Scientist: This site puts greasy side chains and a strand edge beside lysines and arginines, so a minibinder has to cover both oily and charged surface. The target is an OmpR/PhoB-type domain-containing protein from Pseudomonadota.

Target sequence: MKLLIGENHSCFDMYTLQGLMAAGMCIVRASSGVGLMQKLQRDRFDVVVLESGDLGGMTSRDVFLGVRSAGMQVPVLFLYNAAQRPPLPAPVPGTDQLCCPISLSVLLSHLQALEEGLPTLAADLHFRLADLDVDLDRHCASRAGCPLSLTEQEFRLLALLIRHQGRPVSLAAIGLALQDTSPDSAPERLELAIRQLREKVDEAHKVHLIHSTPDRGYVLEVS

Starting binder: SHNLPDELIRRLKREFHRNFGPDKDFEALLRRFKSVERYDEGYALVFYDEDGDDVYIWVPINQ

The two are predicted to dock like this:
């Protein structure tokens, strides 16, 4: 696979570049959006990777729009950090968006899927509800583009809720998800865990995503 | 200019033509050599292209 990377050194370190190369990739860099587009006109690439930030006076979104306006259909992977919004507000064919930091395995899977035009296997590990994003592979989550500082317990609870989004999850199911070795959990511990998670996900936001149900369960949904 | 072993140059030429095609000028690339780094699994070779941008080519140790 031959990659063209429009970068500002925000997401790629030498370990990541070595890992991509060891997977059999050739990497060509471009320090500006204009330079990147010129390379695309002169040569073939399998995937274009665009880091967020300044690409010689252009944003990653500007570069993408320029590429498509020129009639080029090369797959594009956007990389952004947790302090930034995703470059594209809605899914676009032939594109993908990943929040840094990301594991090498997730990055490789997404690059391979983009080259083949197939849905990624790692797509089943990244969930979204409104402005809540949960990445089960990297064990991270964000609300409105802001990273959530979750304990392991809180992350496991959020993972359970978002995999069942729109469907209530009982206290019994929550108890099982929060246990390491004991099947029984005190109701106080379960309710404390839920309260701590709701404070981190919802308290600062007008739209609440975690709701209680009449049957002593919880559901993650826009309501 | 470069100071690379002949065996590494031969393997690099193979990797270059695999990635850029048989018609691309390998000697022009080699004249723009920037650096080489050794890793446990291979060599990361870095060159300048005609625009002054970095090109990374990997040469595995075990192939």
């Amino acid at each position: 696979m031959k990659l063209l990377i429009g970068e500002n050194h925000s997401c790629f370190d030498m370990y990541t570049l070595q890992g991509l190369m060891a997977a059999g990739m050739c990497i060509v860099r471009a320090s500006s959006g204009v330079g990147l587009m010129q390379k695309l006109q002169r040569d073939r690439f399998d995937v274009v990777v665009l880091e967020s930030g300044d690409l010689g006076g252009m944003t990653s979104r500007d570069v993408f729009l320029g590429v498509r306006s020129a009639g080029m259909q090369v797959p594009v992977l956007f990389l952004y950090n947790a302090a930034q919004r995703p470059p594209l507000p809605a899914p676009v064919p032939g594109t993908d968006q990943l929040c840094c930091p990301i594991s090498l395995s997730v990055l490789l899977s997404h690059l391979q899927a983009l080259e083949e035009g197939l849905p990624t296997l790692a797509a089943d590990l990244h969930f979204r509800l409104a402005d809540l994003d949960v990445d089960l592979d990297r064990h991270c989550a964000s609300r409105a583009g802001c990273p959530l500082s979750l304990t392991e317990q809180e992350f496991r609870l959020l993972a359970l809720l978002i995999r069942h989004q729109g469907r209530p999850v009982s206290l019994a199911a929550i108890g099982l998800a929060l246990q390491d070795t004991s099947p029984d959990s005190a109701p106080e511990r379960l309710e404390l865990a839920i309260r701590q998670l709701r404070e981190k996900v919802d308290e600062a936001h007008k739209v609440h995503l975690i709701h209680s149900t009449p049957d002593r369960g919880y559901v993650l949904e826009v309501s | 200019s470069h100071n690379l072993p002949d065996e590494l140059i031969r393997r690099l030429k193979r990797e270059f033509h695999r990635n850029f095609g048989p018609d691309k000028d390998f000697e022009a690339l080699l004249r723009r050599f920037k650096s080489v780094e050794r890793y446990d699994e291979g060599y990361a070779l870095v060159f300048y292209d005609e625009d002054g941008d970095d090109v990374y080519i990997w040469v595995p140790i075990n192939q």

Colleague: The structures and outcomes here are all computed, with no binding measured. Each variant is made from the best design so far, the reference, and compared with it.

Scientist: Take methionine in place of the binder's Asp49 and glutamine in place of Glu50, which form salt bridges with target Lys39 and Arg42, respectively. Stronger binder, weaker binder or no change?

Colleague: Much weaker, by prediction, with no reliable bound structure. Losing two negative charges opposite a positive patch is the likely cause.

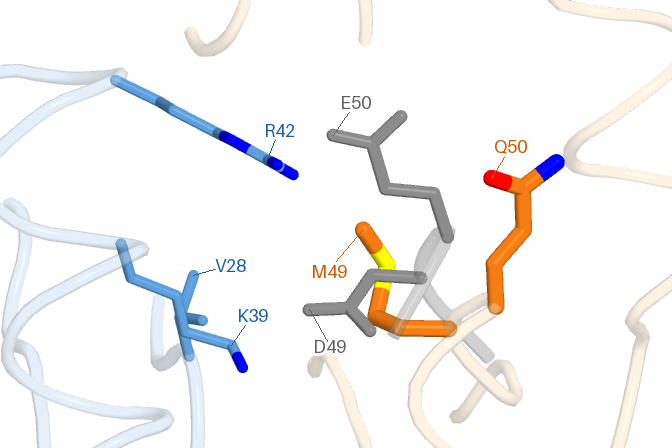
Methionine at 49 and glutamine at 50 near target Val28, Lys39 and Arg42, with old side chains gray, new ones orange and target residues blue. Only one of the repeated predictions is pictured each time, with dashes for its possible hydrogen bonds; the text goes by what most predictions agree on, which may be fewer bonds.

Scientist: Would you expect arginine in place of Phe20 and tyrosine in place of Lys24 to help? Phe20 rests against target Lys2, Cys26 and Val28, and Lys24 pairs with target Asp43.

Colleague: No, they should hinder engagement severely, and the model cannot place the binder with confidence. Arginine probably suits that greasy patch poorly, though the lost charge pair may matter too.

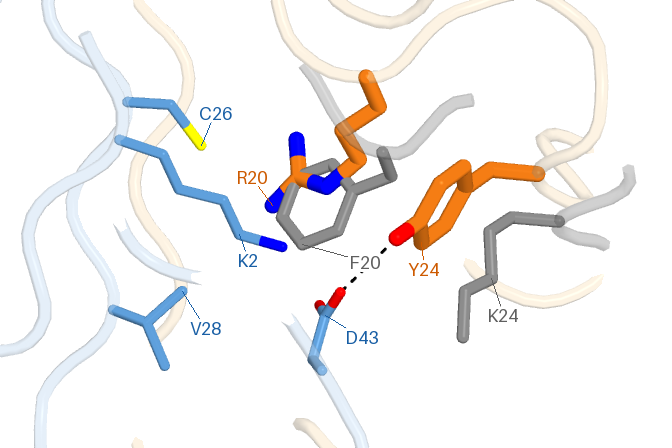
Arginine at 20 and tyrosine at 24, with target Lys2, Cys26, Val28 and Asp43.

Scientist: Would asparagine in place of Asp40 and glutamate in place of Asp54 be a gain or a loss? Asp40 has no lasting contact. Asp54 lies against target Arg29, with a salt bridge and a backbone hydrogen bond.

Colleague: A predicted gain, and this becomes the reference. Glu54 keeps both bonds but packs less, and Asn40 stays off the target, so the contacts don't explain the improvement.

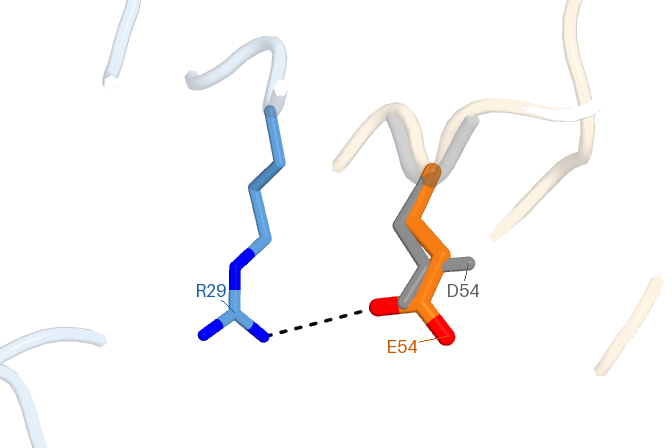
Glutamate in place of Asp54, beside target Arg29.

Scientist: What are tryptophan in place of Asp53 and tyrosine in place of Trp58 likely to do? Asp53 touches target Arg29 and pairs with Lys39, while Trp58 covers target Met21 and Ala22.

Colleague: Likely diminish binding sharply, as no dependable complex emerges. Either a bulky neutral ring among positive charges or less cover for the target's helix could be responsible.

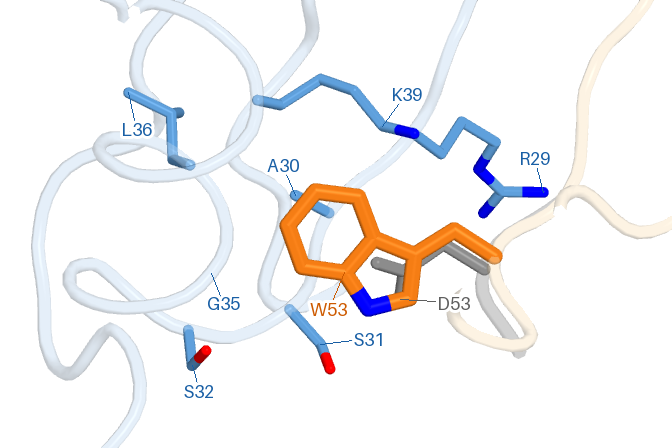
Tryptophan in place of Asp53, near target Arg29, Ser31 and Lys39.

Scientist: Now sort tyrosine in place of Lys24, isoleucine in place of Glu54 and tryptophan in place of Tyr56. Lys24 only grazes target Arg42 and Asp43, and Glu54 pairs with target Arg29. Tyr56 contacts target Met21, Ile27 and Arg29, hydrogen-bonding to the last two.

Colleague: A far weaker binder is predicted, with its placement uncertain. Isoleucine cannot form a salt bridge and tryptophan may crowd the paired strands, but the three effects are inseparable.

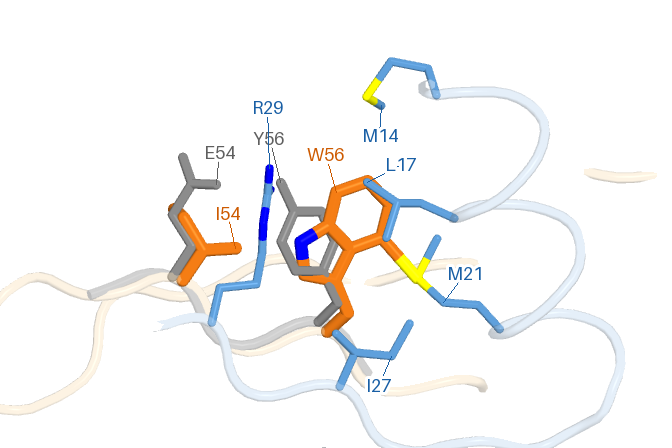
Tryptophan at 56 and isoleucine at 54, with target Met21, Ile27 and Arg29.

Scientist: Should tryptophan in place of Asn19 help? That helix residue touches only target Cys26.

Colleague: Yes, it should, and it joins the reference. Trp19 spreads over target Met1, Lys2 and Cys26, with a backbone hydrogen bond involving Lys2, and binder Tyr56 now reaches target Leu17. The broad ring probably buries surface that asparagine leaves exposed.

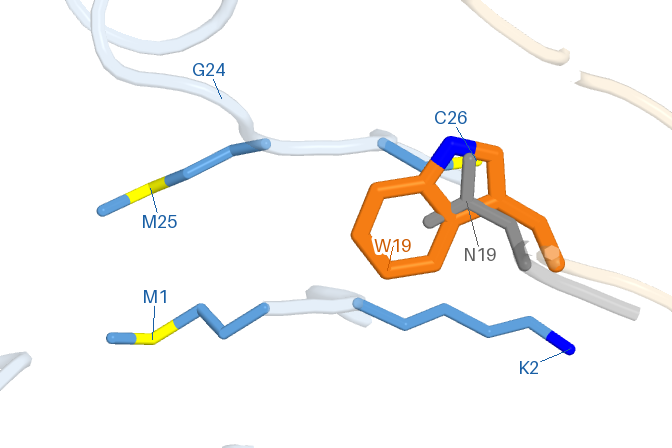
Tryptophan in place of Asn19, with target Met1, Lys2 and Cys26.

Scientist: Gain or loss for leucine in place of Phe20, isoleucine in place of Glu41 and glutamate in place of Asp49? Phe20 sits on target Lys2, Cys26 and Val28, Glu41 brushes target Gln18, and Asp49 pairs with target Lys39.

Colleague: A heavy predicted loss, leaving no trustworthy pose. Leucine may fill the patch less well than a flat ring, although the other swaps could contribute.

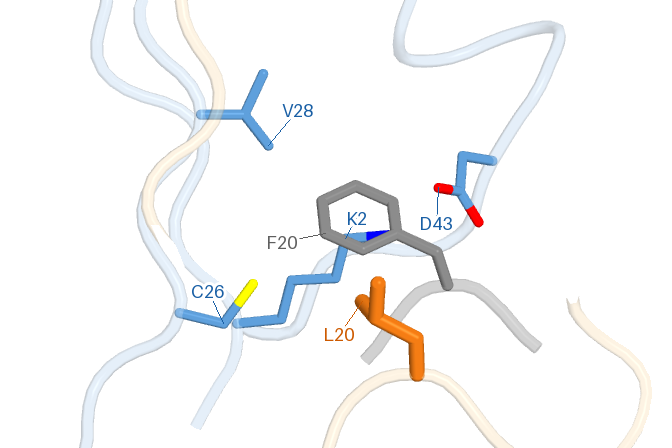
Leucine in place of Phe20, near target Lys2, Cys26 and Val28.

Scientist: What about glycine in place of Asn3, which has no regular contact, and phenylalanine in place of Trp19, which covers target Met1, Lys2 and Cys26?

Colleague: Likely almost nothing, so the reference stays. Phe19 keeps the hydrogen bond and the packing against target Lys2 and Cys26. It loses target Met1, and binder Tyr56 loses target Leu17, but a smaller ring seems adequate here.

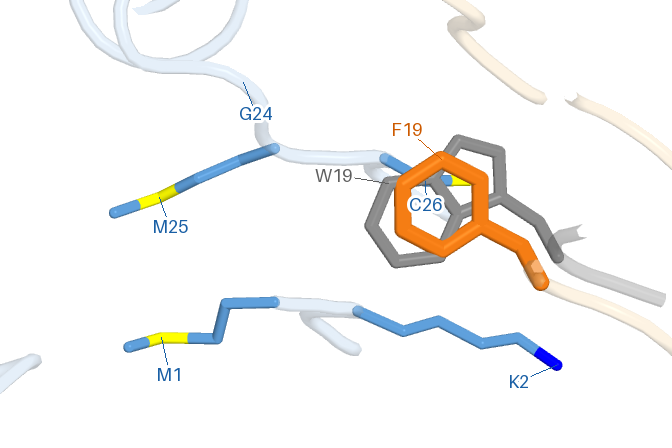
Phenylalanine in place of Trp19, with target Met1, Lys2 and Cys26.

Scientist: Which bin for methionine in place of Phe20, arginine in place of Glu41 and phenylalanine in place of Tyr56? Phe20 has its usual patch, and Glu41 skims target Gln18. Tyr56 touches target Leu17, Met21 and Ile27 and hydrogen-bonds to Arg29.

Colleague: Far weaker, the model says. Met20 only grazes target Lys2, and Arg41 finds no partner. Phe56 keeps its backbone bond to target Ile27 but loses Leu17 and, lacking a hydroxyl, the bond to Arg29. These losses presumably outweigh a new contact between binder Asp53 and target Ala30.

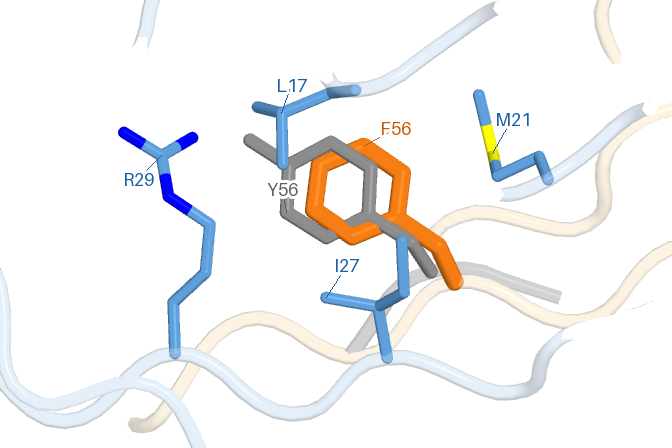
Phenylalanine in place of Tyr56, with target Leu17, Met21, Ile27 and Arg29.

Scientist: Would you expect help from glutamine in place of Trp19 and serine in place of Tyr39? Trp19 spans target Met1, Lys2 and Cys26, and Tyr39 leans on target Gln18.

Colleague: No, they should greatly hinder engagement. Gln19 retains only target Cys26, and Ser39 loses touch with the target. Both trade a ring for a smaller polar group, probably burying less surface.

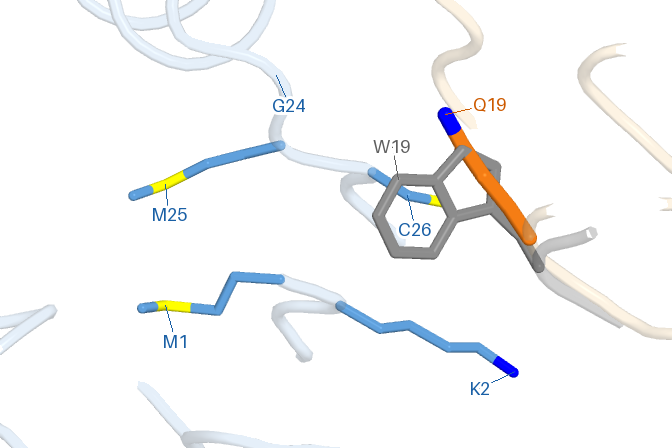
Glutamine in place of Trp19, with target Met1, Lys2 and Cys26.

Scientist: Is glutamate in place of Asp53 a gain or a loss? The aspartate lies against target Arg29 and forms a salt bridge with Lys39.

Colleague: Neither, by prediction, so it isn't kept. Glu53 touches target Ala30, Ser31 and Lys39 and hydrogen-bonds to Ser31, but gives up the salt bridge. The exchange appears about even.

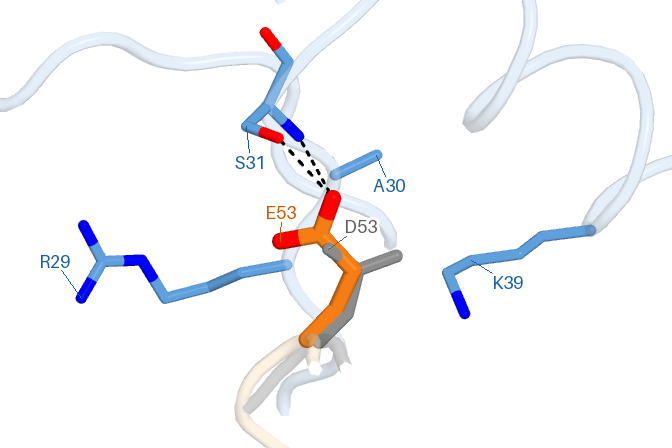
Glutamate in place of Asp53, with target Arg29, Ala30, Ser31 and Lys39.

Scientist: What if glutamate in place of Asp53, again replacing that partner of target Lys39, comes with phenylalanine in place of Leu29 and tyrosine in place of Arg38? Neither of those has a steady target contact.

Colleague: They likely enhance binding, and all three enter the reference. Glu53 again bonds to target Ser31 and now pairs with Arg29, while the new rings stay off the target. Since glutamate alone makes little difference, they may adjust the binder's fold or overall charge.

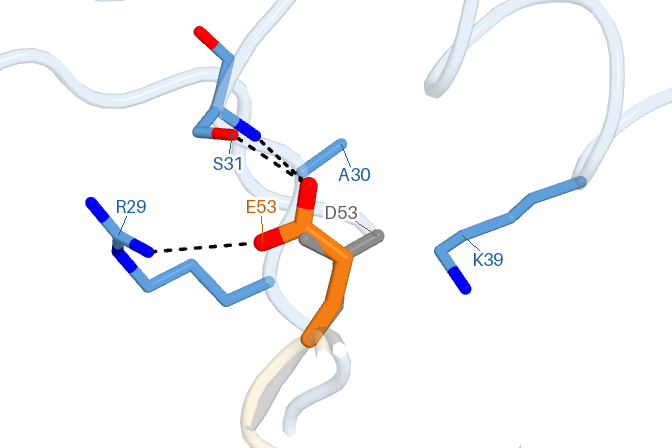
Glutamate in place of Asp53 in the triple swap, with target Arg29, Ala30, Ser31 and Lys39.

Scientist: Stronger, weaker or unchanged with lysine in place of the binder's Arg31, a helix residue with no persistent target contact?

Colleague: About unchanged in the model, and the reference stands. Lysine keeps the charge and also stays off the target, which probably explains it.

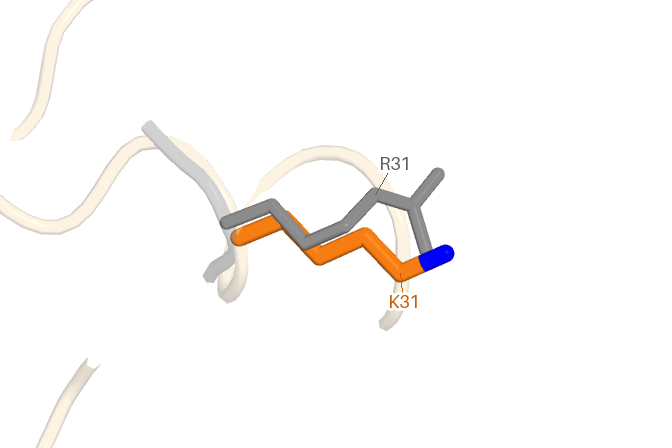
Lysine in place of Arg31, with no target residue close enough to draw.

Scientist: Would alanine in place of Phe20, the ring against target Lys2, Cys26 and Val28, help engagement?

Colleague: No, it should hinder it badly, and no convincing complex forms. This lone swap isolates the ring's importance, as a methyl group presumably leaves the patch uncovered.

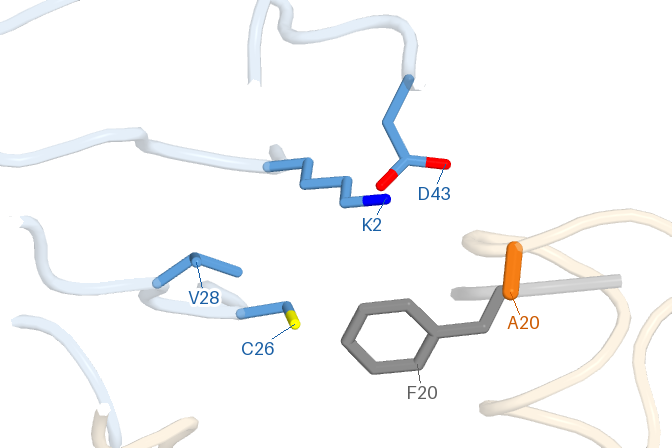
Alanine in place of Phe20, near target Lys2, Cys26 and Val28.

Scientist: Gain or loss for phenylalanine in place of Trp19, aspartate in place of Glu37 and valine in place of Ile57? Trp19 covers target Met1, Lys2 and Cys26, Glu37 has no stable contact, and Ile57 brushes target Met21 and Cys26.

Colleague: A predicted loss. Phe19 keeps its hydrogen bond but packs against only target Cys26, while the other positions' contacts are unchanged. Phenylalanine is tolerated in the earlier variant, so the accompanying swaps or the changed reference may matter.

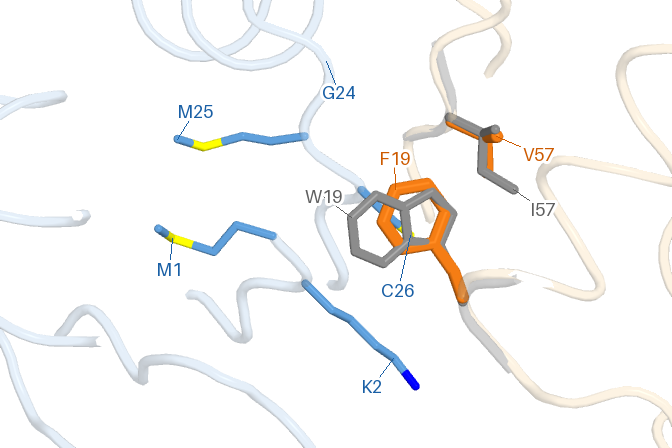
Phenylalanine at 19 and valine at 57, with the old binder laid onto the new pose near target Met1, Lys2 and Cys26.

Scientist: What's glutamine in place of Glu53 likely to do? The glutamate pairs with target Arg29, touches Ala30 and Lys39, and hydrogen-bonds to Ser31.

Colleague: Likely diminish binding greatly. Gln53 keeps everything but the salt bridge. Since glutamate is tolerated earlier even without a bridge, negative charge near target Arg29 and Lys39 probably matters more than any one pairing.

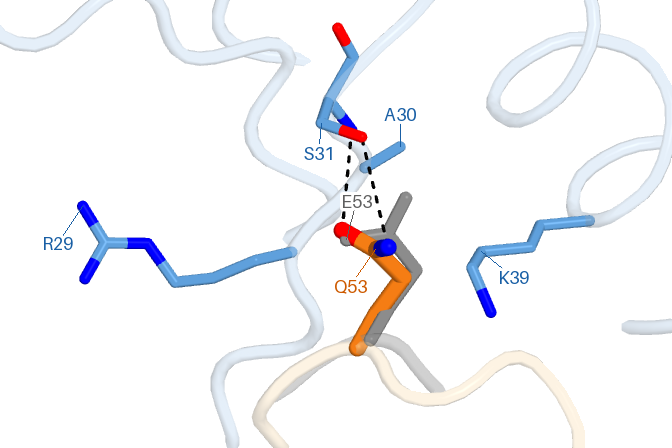
Glutamine in place of Glu53, with target Arg29, Ala30, Ser31 and Lys39.

Scientist: Which design comes out best overall?

Colleague: The one carrying Trp19, Phe29, Tyr38, Asn40, Glu53 and Glu54. It is predicted to bind far better than the start, with a confidently modelled interface.

Final binder: SHNLPDELIRRLKREFHRWFGPDKDFEAFLRRFKSVEYYNEGYALVFYDEDGEEVYIWVPINQ

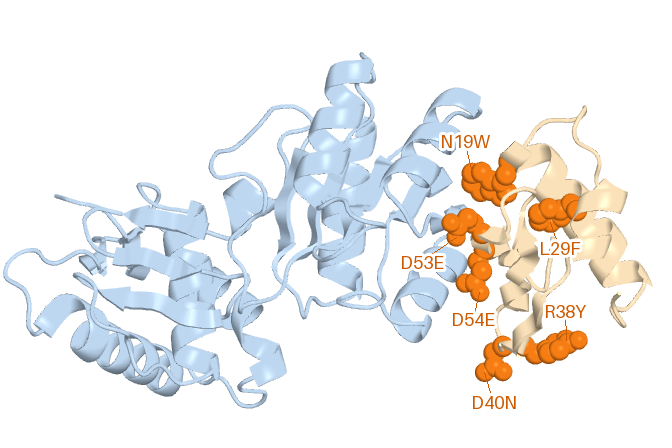
The whole final complex, target pale blue and binder pale orange, with side chains that differ from the start as orange spheres.

Scientist: So what does this target want?

Colleague: The predictions favor a large ring at binder position 19 and phenylalanine at 20, covering the patch around target Lys2, Cys26 and Val28. They favor an acid at 53, and the best design also keeps Asp49 and Asp51 facing target Lys39 and Arg42. Binder Glu54 and Tyr56 pair backbones with target Arg29 and Ile27, while Tyr39, Tyr56 and Trp58 cover the target helix from Leu17 to Ala22.

The clearest things to avoid are stripping the ring from 20 and neutralizing 53. Removing other interface acids or changing those other rings also looks risky, though that evidence comes from combined swaps.